The surface covered by the binder ran from helices near the target's N-terminus onto a neighbouring patch of strands and loops, with hydrophobic side chains in the middle and charged ones at the edge. The target was an FHA domain-containing protein from Cyanobacteriota, and the binder was a 64-residue minibinder with two helices.

Target sequence: MKKSAGNVISDNVLSLPWDALFNNVENDFDVANTVADSILKAKDRCQITPFYVQAVIANSSVFLVSNTGSSETLHLTHAGTCWLLGKSGTCALPVADSTVDPCHAVIRCTPESGFFIADVGSQAGTRLNRRRLVPQKRQALRDGDMIELGELVLEFFVDNFDRVKDPLDACEITYTGYEITYTGMETYPGS

Starting binder: SSEELRQMLEELKELLQEVEKMYKEFLKEMKKEGALDQEEADEYEADIHFIKSLIAAVEIALEP

All structures and effects described here were computed, and none was confirmed by experiment. Each step made changes to the parent sequence, meaning the best binder up to that point, and was judged against it.

## Step 1: The N-terminus and first helix

The changes were S1→M + M22→E. Binder S1 had grazed target N24, and binder M22 had packed against target V8.

What the pair did to predicted binding was leave it about as it was, so the parent sequence stayed. The new methionine rested on target N24, while the glutamate only brushed target A5. Binder V19 gained a contact with target I9, and binder E63 a salt bridge with target R138. Gains and losses may have cancelled.

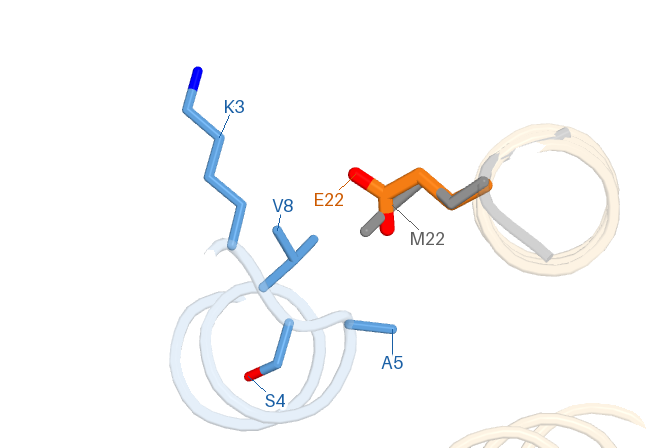
M22→E near target A5 and V8, with the old side chain gray, the new one orange and target residues blue. Each close-up shows one of several predicted models, with close polar atoms joined by dashes; the text follows the consensus of the predictions, so the two can differ.

## Step 2: Three glutamates and a proline

Next came E4→R + E11→R + E25→Q + P64→H. The first two glutamates had skimmed target L21 and L16 respectively, the third had no lasting contact, and the proline had made a backbone hydrogen bond with target R138.

These changes made predicted binding much weaker, and no reliable complex emerged. So few contacts hardly explained this, though the large shift toward positive charge may have contributed.

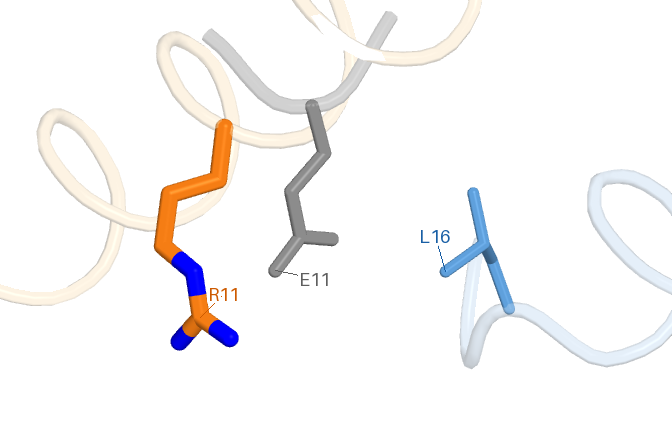
E11→R, overlaid on the parent pose, near target L16.

## Step 3: Four contact residues

This step combined L5→V + D47→L + S53→W + I60→V. Binder L5 had touched target L21, and binder S53 target C103. The aspartate had met target A5 and I9 and hydrogen-bonded to the G6 backbone. The isoleucine had packed on target V106 and A118, with a backbone hydrogen bond to R108.

This variant's modelled binding was far weaker than the parent's, with no trustworthy placement. Tryptophan may have crowded the serine's site, while the valines offered less hydrophobic surface.

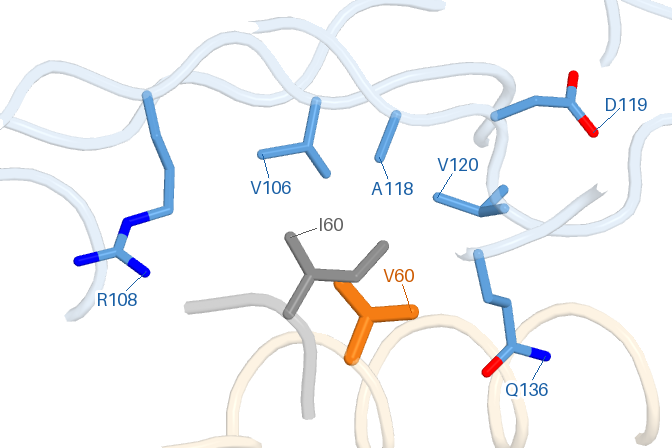
I60→V, overlaid on the parent pose, near target V106, R108 and A118.

## Step 4: Positions 15, 49, 57 and 60

The changes were L15→I + H49→T + A57→F + I60→Q. The leucine had grazed target V8, N12 and V13, and the histidine had hydrogen-bonded to target D101 and touched Q123. The alanine had lightly touched target F22, L84, C103, V106 and V120, beside the isoleucine's patch.

Upon these changes, the complex was predicted to form far less readily, and its geometry was uncertain. An alanine with so many neighbours probably left little room for a phenyl ring, although any of the four changes could have mattered.

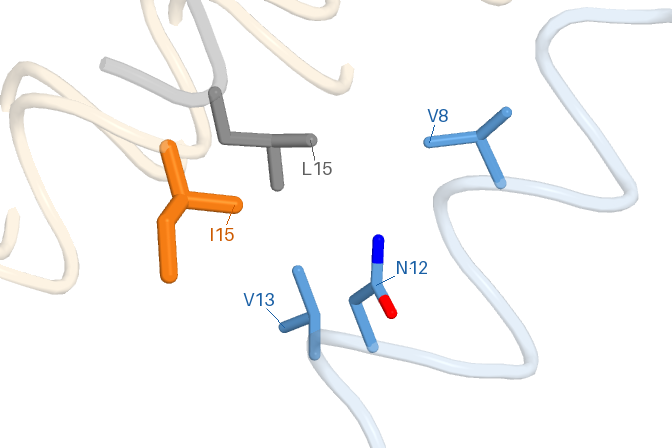
L15→I, overlaid on the parent pose, near target V8, N12 and V13.

## Step 5: The first helix and tail

Here the set was L5→F + M22→V + E25→F + P64→S. The leucine, methionine and proline had contacted target L21, V8 and R138 respectively, while the glutamate had no regular partner.

With these introduced, the computed verdict for binding was severe impairment. The binder found no convincing position, and the old contacts pointed to no single cause.

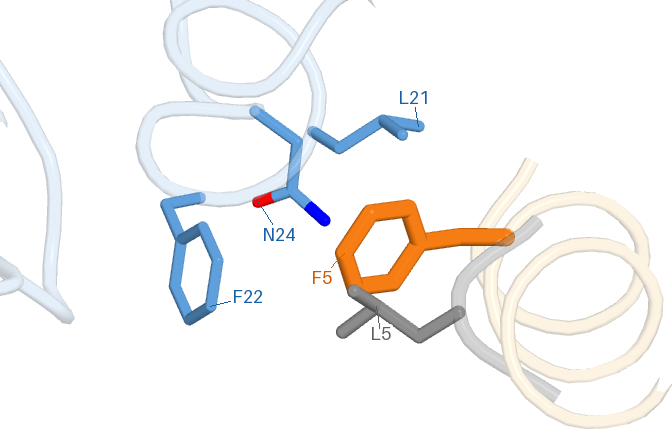
L5→F, overlaid on the parent pose, near target L21, F22 and N24.

## Step 6: Positions 26, 40, 47 and 60

This step tried F26→R + E40→Q + D47→Q + I60→F. The phenylalanine had no persistent target contact, and the glutamate had brushed target S4. The aspartate had bonded to the target G6 backbone, and the isoleucine had lain on target V106 and A118.

The binder bearing these was expected to engage the target far less tightly, with no dependable arrangement. A ring may have fitted poorly in the isoleucine's place, or losing binder F26 may have disturbed the binder's own packing.

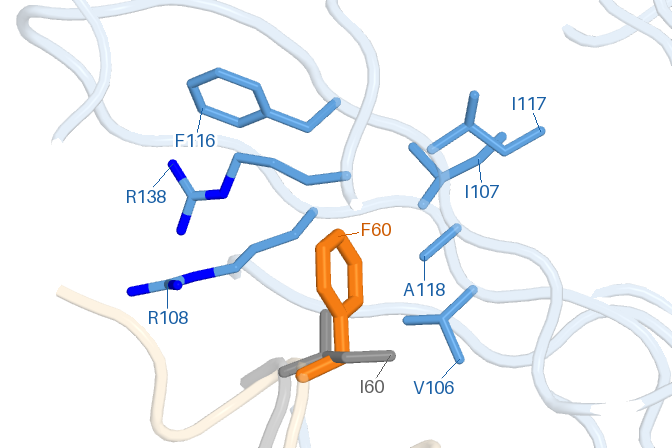
I60→F near target V106, R108 and A118.

## Step 7: A leucine and a serine

The pair was L5→M + S53→D. The leucine had packed against target L21, and the serine against target C103.

What these did to predicted binding was weaken it greatly, leaving the placement unresolved. Methionine is usually a mild substitute for leucine, so the aspartate was the likelier cause: it would have brought negative charge close to target D101.

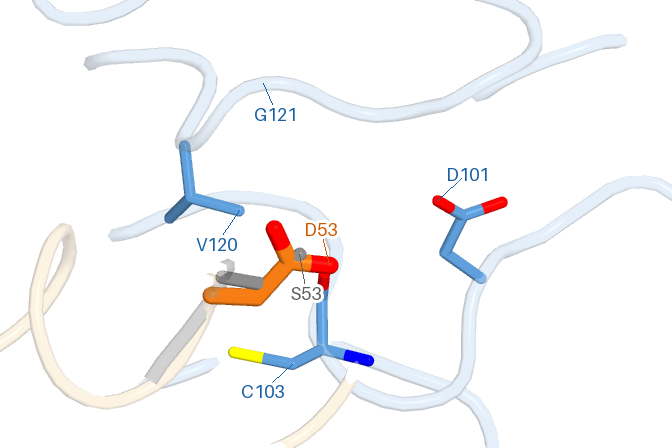
S53→D near target D101, C103 and V120.

## Step 8: One turn of the second helix

The changes were D47→N + F50→E. The aspartate had touched target A5 and I9 and bonded to the G6 backbone. The phenylalanine had spread across target I9, V13, S88, P102 and C103.

The pair made predicted binding stronger, and this variant became the parent sequence. The asparagine hydrogen-bonded to the target A5 backbone and still touched I9, the glutamate packed on target P102, and binder S53 reached target V120. An amide can donate a hydrogen bond to a backbone carbonyl, which may have helped. The contacts did not explain why losing the aromatic ring was tolerated, and neither change was tested alone.

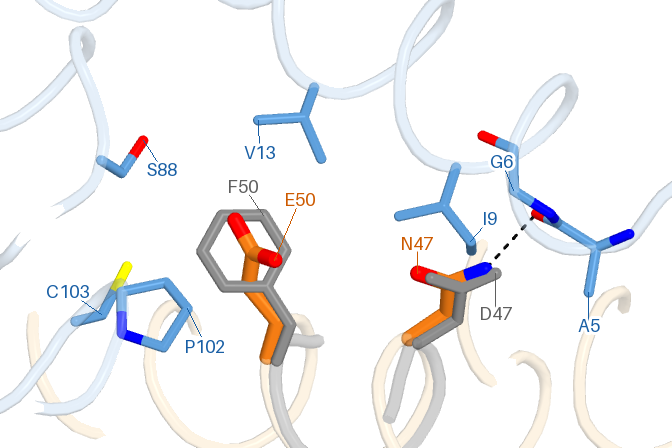
D47→N + F50→E near target A5, G6, I9 and P102.

## Step 9: Three leucines and an isoleucine

Next was L5→R + L12→A + L15→T + I60→R. The leucines had packed, in order, on target A20 and L21, on L16, and on N12. The isoleucine still lay on target V106 and A118.

This variant's computed binding fell far below the parent's, without a credible complex. Stripping four hydrophobic side chains probably cost too much packing, and an arginine near target R108 risked repulsion.

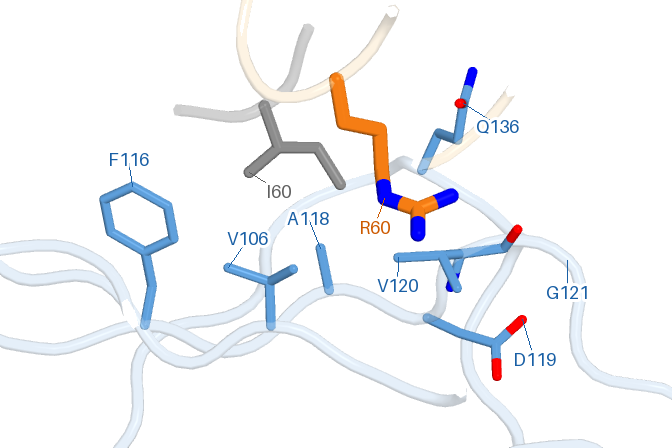
I60→R, overlaid on the parent pose, near target V106, A118 and V120.

## Step 10: Two changes in each helix

This step combined E11→M + E14→K + L54→H + A56→I. Binder E11 had grazed target L16 and P17, while binder E14 had no consistent contact. The leucine had packed on target V13, W18 and C103, and the alanine on target V120 and Q136.

Upon these changes, the complex was predicted to form more readily, and all four passed into the parent sequence. The methionine packed on target L16, while the lysine stayed clear of the target. The histidine kept the leucine's partners and added a hydrogen bond to target T90, and the isoleucine kept the alanine's. Elsewhere, binder V19 met target V8, binder V58 met target W18, and binder Y44 bonded to the target K3 backbone. Extra hydrophobic surface and a ring able both to pack and to hydrogen-bond plausibly shared the credit.

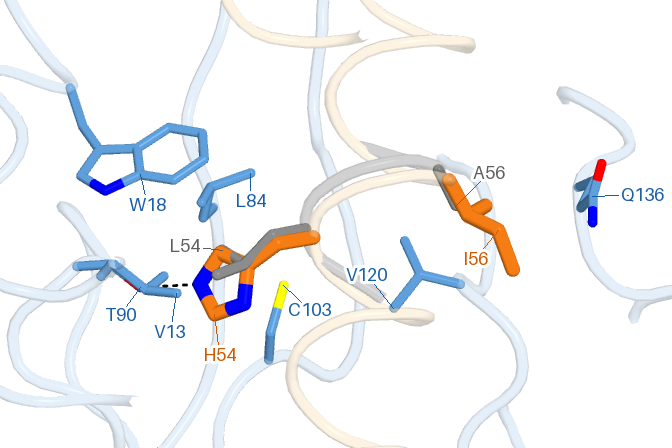
L54→H + A56→I near target W18, T90, C103, V120 and Q136.

## Step 11: Positions 11 and 60

The pair was M11→V + I60→Q. The methionine had rested on target L16, and the isoleucine on target A118, with its backbone bonded to R108.

With both introduced, the modelled verdict was a large impairment of binding, and no firm placement resulted. Valine may have been too short to reach its partner, and glutamine too polar for a hydrophobic patch.

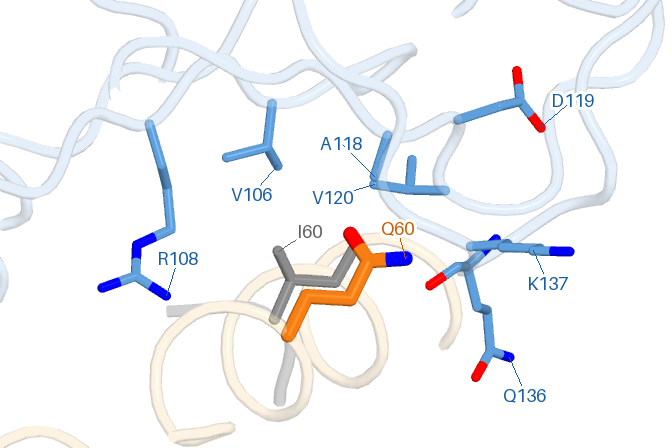
I60→Q, overlaid on the parent pose, near target V106, R108 and A118.

## Step 12: Positions 22, 49, 61 and 63

The changes were M22→R + H49→K + A61→V + E63→M. The methionine had touched target M1 and K3, the histidine target D101 and Q123, and the alanine target F22. The glutamate had made a salt bridge with target R138 and a backbone bond with R108.

The binder bearing these was predicted to hold the target much less tightly, in no well-defined position. Methionine could not preserve the salt bridge, and arginine beside target K3 may have added repulsion.

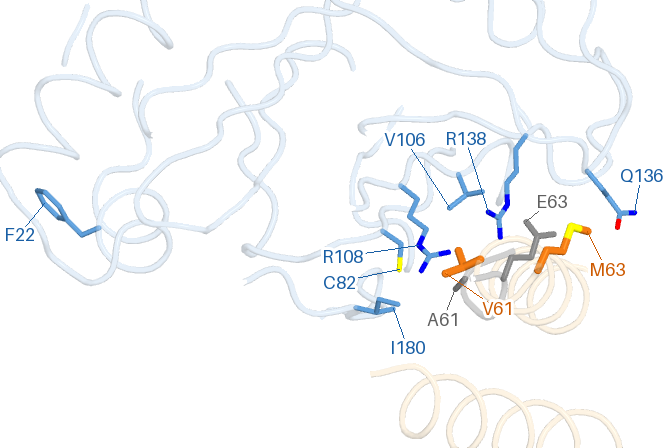
A61→V + E63→M near target F22, R108 and R138.

## Step 13: Positions 1, 40, 57 and 63

This step tried S1→Y + E40→D + A57→I + E63→K. The serine had skimmed target L21, and binder E40 target K3 and A5. The alanine had packed on target L84, and binder E63 had paired with target R138.

What this set did to computed binding was weaken it sharply, leaving no reliable model of the complex. Charge reversal beside two target arginines and crowding at the alanine's site were both plausible causes.

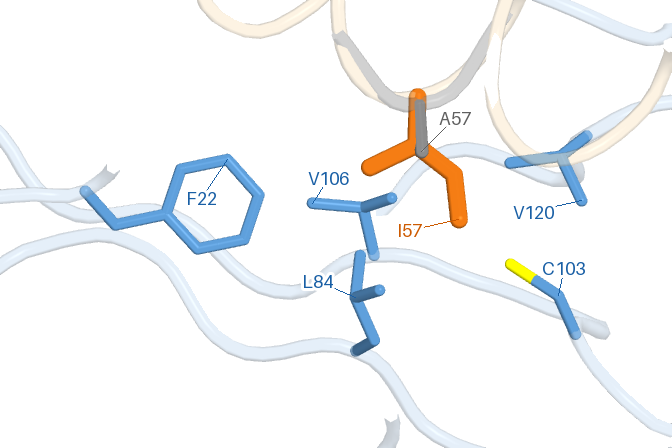
A57→I, overlaid on the parent pose, near target F22, L84 and V106.

## Step 14: Positions 12 and 53

The pair was L12→K + S53→Q. The leucine had packed on target L16 and W18, and the serine on target C103.

These made predicted binding far weaker, with the binder's position in doubt. Lysine probably suited the hydrophobic patch poorly, and glutamine, like the earlier tryptophan and aspartate, may have been too large for the serine's site.

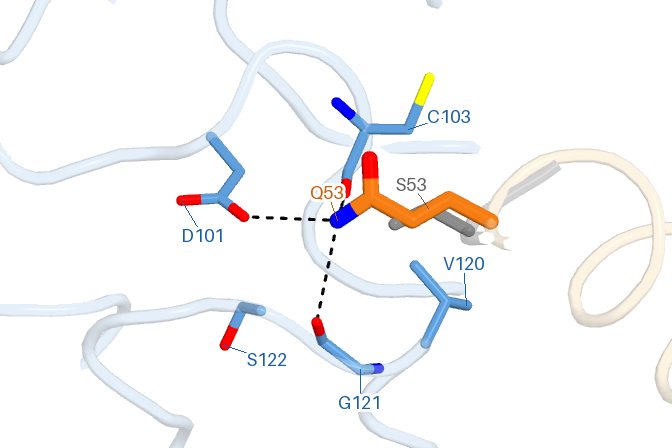
S53→Q near target D101, C103 and V120.

## Step 15: The second helix and tail

Next came E50→S + H54→R + E63→M + P64→E. Binder E50 had touched target I9 and P102, and the histidine had sat among target V13, W18, T90 and C103. Both tail residues had bonded to target R138.

This variant's expected binding was much weaker than the parent's, and no convincing complex formed. Arginine may have been hard to bury in the histidine's place, and the salt-bridging glutamate was again gone.

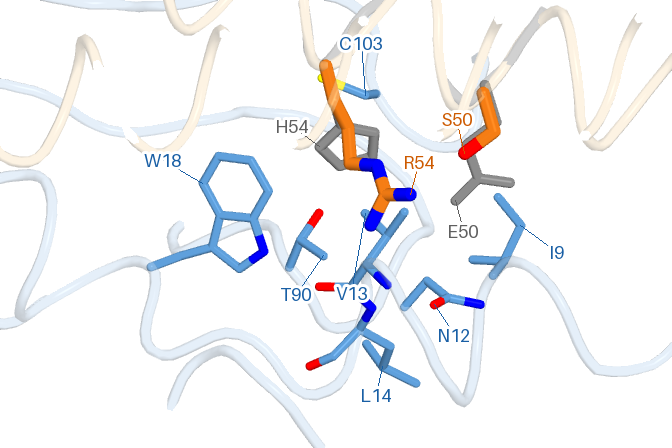
E50→S + H54→R, overlaid on the parent pose, near target I9, W18 and T90.

## Step 16: Positions 1, 47, 50 and 56

The changes were S1→M + N47→R + E50→L + I56→A. The serine had grazed target L21, and the asparagine had bonded to the target A5 backbone. The glutamate had touched target I9 and P102, and the isoleucine target V120 and Q136.

Upon these changes, the complex was predicted to form much less readily, with no settled geometry. The first change had been tolerated in step 1, so suspicion fell on the second helix, where a long arginine may have spoiled the asparagine's close fit.

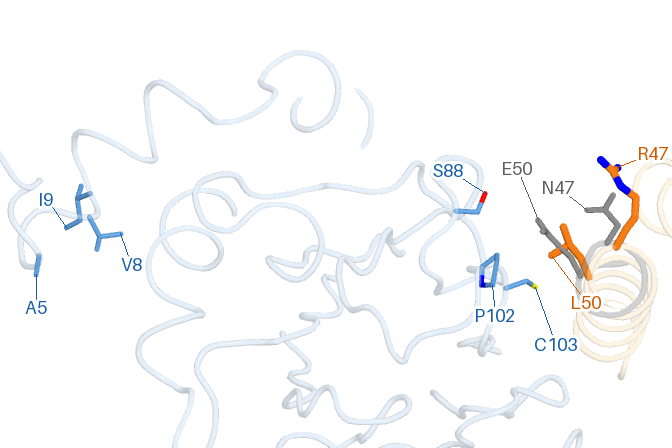
N47→R + E50→L near target A5, I9 and P102.

## Step 17: Two glutamates in the second helix

The pair was E43→N + E50→L. Binder E43 had packed on target A5 and bonded to the G6 backbone, while binder E50 had touched target I9 and P102.

With these introduced, the predicted verdict for binding was heavy impairment. The new asparagine merely brushed target S4, although the leucine packed on target V13, L14 and P102. Binder N47 gained a bond to the target G6 backbone, and binder V19 moved from target V8 to I9. Binder L15 and M22 lost target N12 and K3 respectively. The hold on the target's N-terminal segment seemed to have slipped despite the leucine's packing.

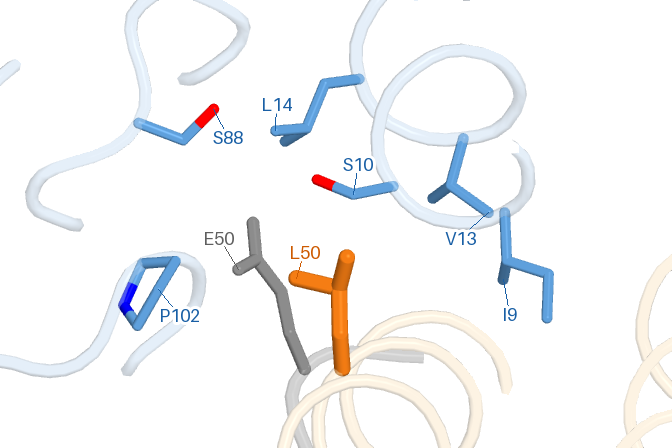
E50→L near target V13, L14 and P102.

## Step 18: Two histidines

The changes were H49→K + H54→V. Binder H49 had hydrogen-bonded to target D101 and touched Q123. Binder H54 had packed on target V13, W18 and C103 and hydrogen-bonded to T90.

The binder bearing these was modelled to engage the target far less tightly, and in a different orientation. The lysine made a salt bridge with target D101 and a hydrogen bond to the G121 backbone, but the valine lay against target Y182, away from the histidine's partners. A new salt bridge apparently could not compensate for losing that central contact.

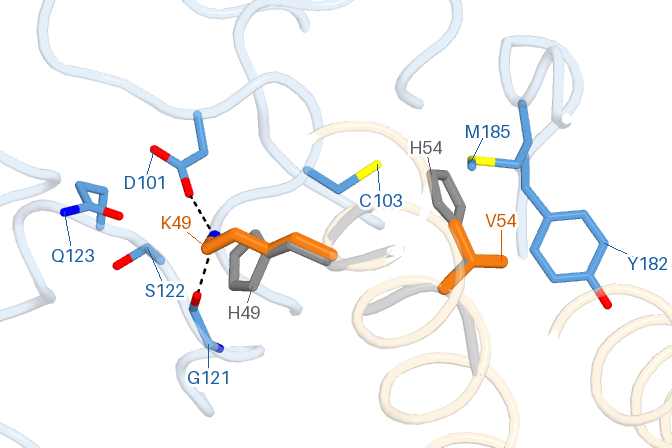
H49→K + H54→V near target D101, G121 and Y182, with the parent binder overlaid on the new pose.

## What the target wanted

The best design came from step 10 and carried E11→M + E14→K + D47→N + F50→E + L54→H + A56→I. Its interface was modelled with confidence, and its predicted binding was far better than the starting binder's.

Final binder: SSEELRQMLEMLKKLLQEVEKMYKEFLKEMKKEGALDQEEADEYEANIHEIKSHIIAVEIALEP

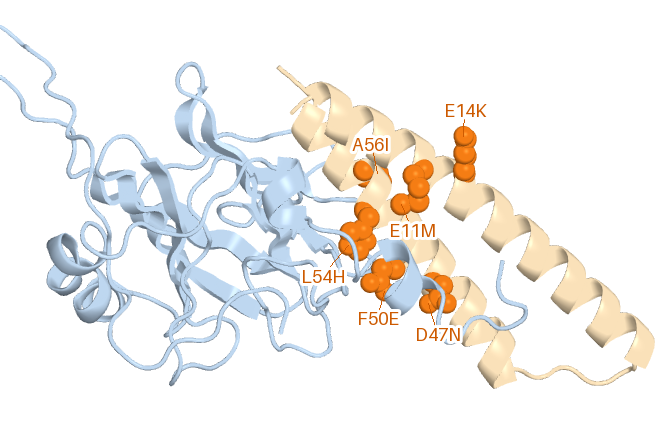
The whole final complex, with the target pale blue, the binder pale orange and side chains differing from the start as orange spheres.

Because changes always came in groups, preferences at single positions remained inferences. On the first helix, the predictions favored hydrophobic binder L5, M8, M11 and L12 over target L16, W18, L21 and F22. On the second, they favored binder E43, Y44 and N47 hydrogen-bonding to the target's N-terminal backbone, and binder E50 beside target P102. Binder H49 suited target D101, while binder H54 combined packing on target W18 with a bond to T90. Further along, they favored small residues at binder positions 53 and 57, isoleucines at 56 and 60 against target V120 and A118, and an acidic residue at 63 facing target R138.

The predictions argued against enlarging binder S53 or A57, putting charge on the first helix's hydrophobic face, and removing the tail's salt bridge. Every variant that replaced binder I60 or H54 was also predicted to bind much more weakly.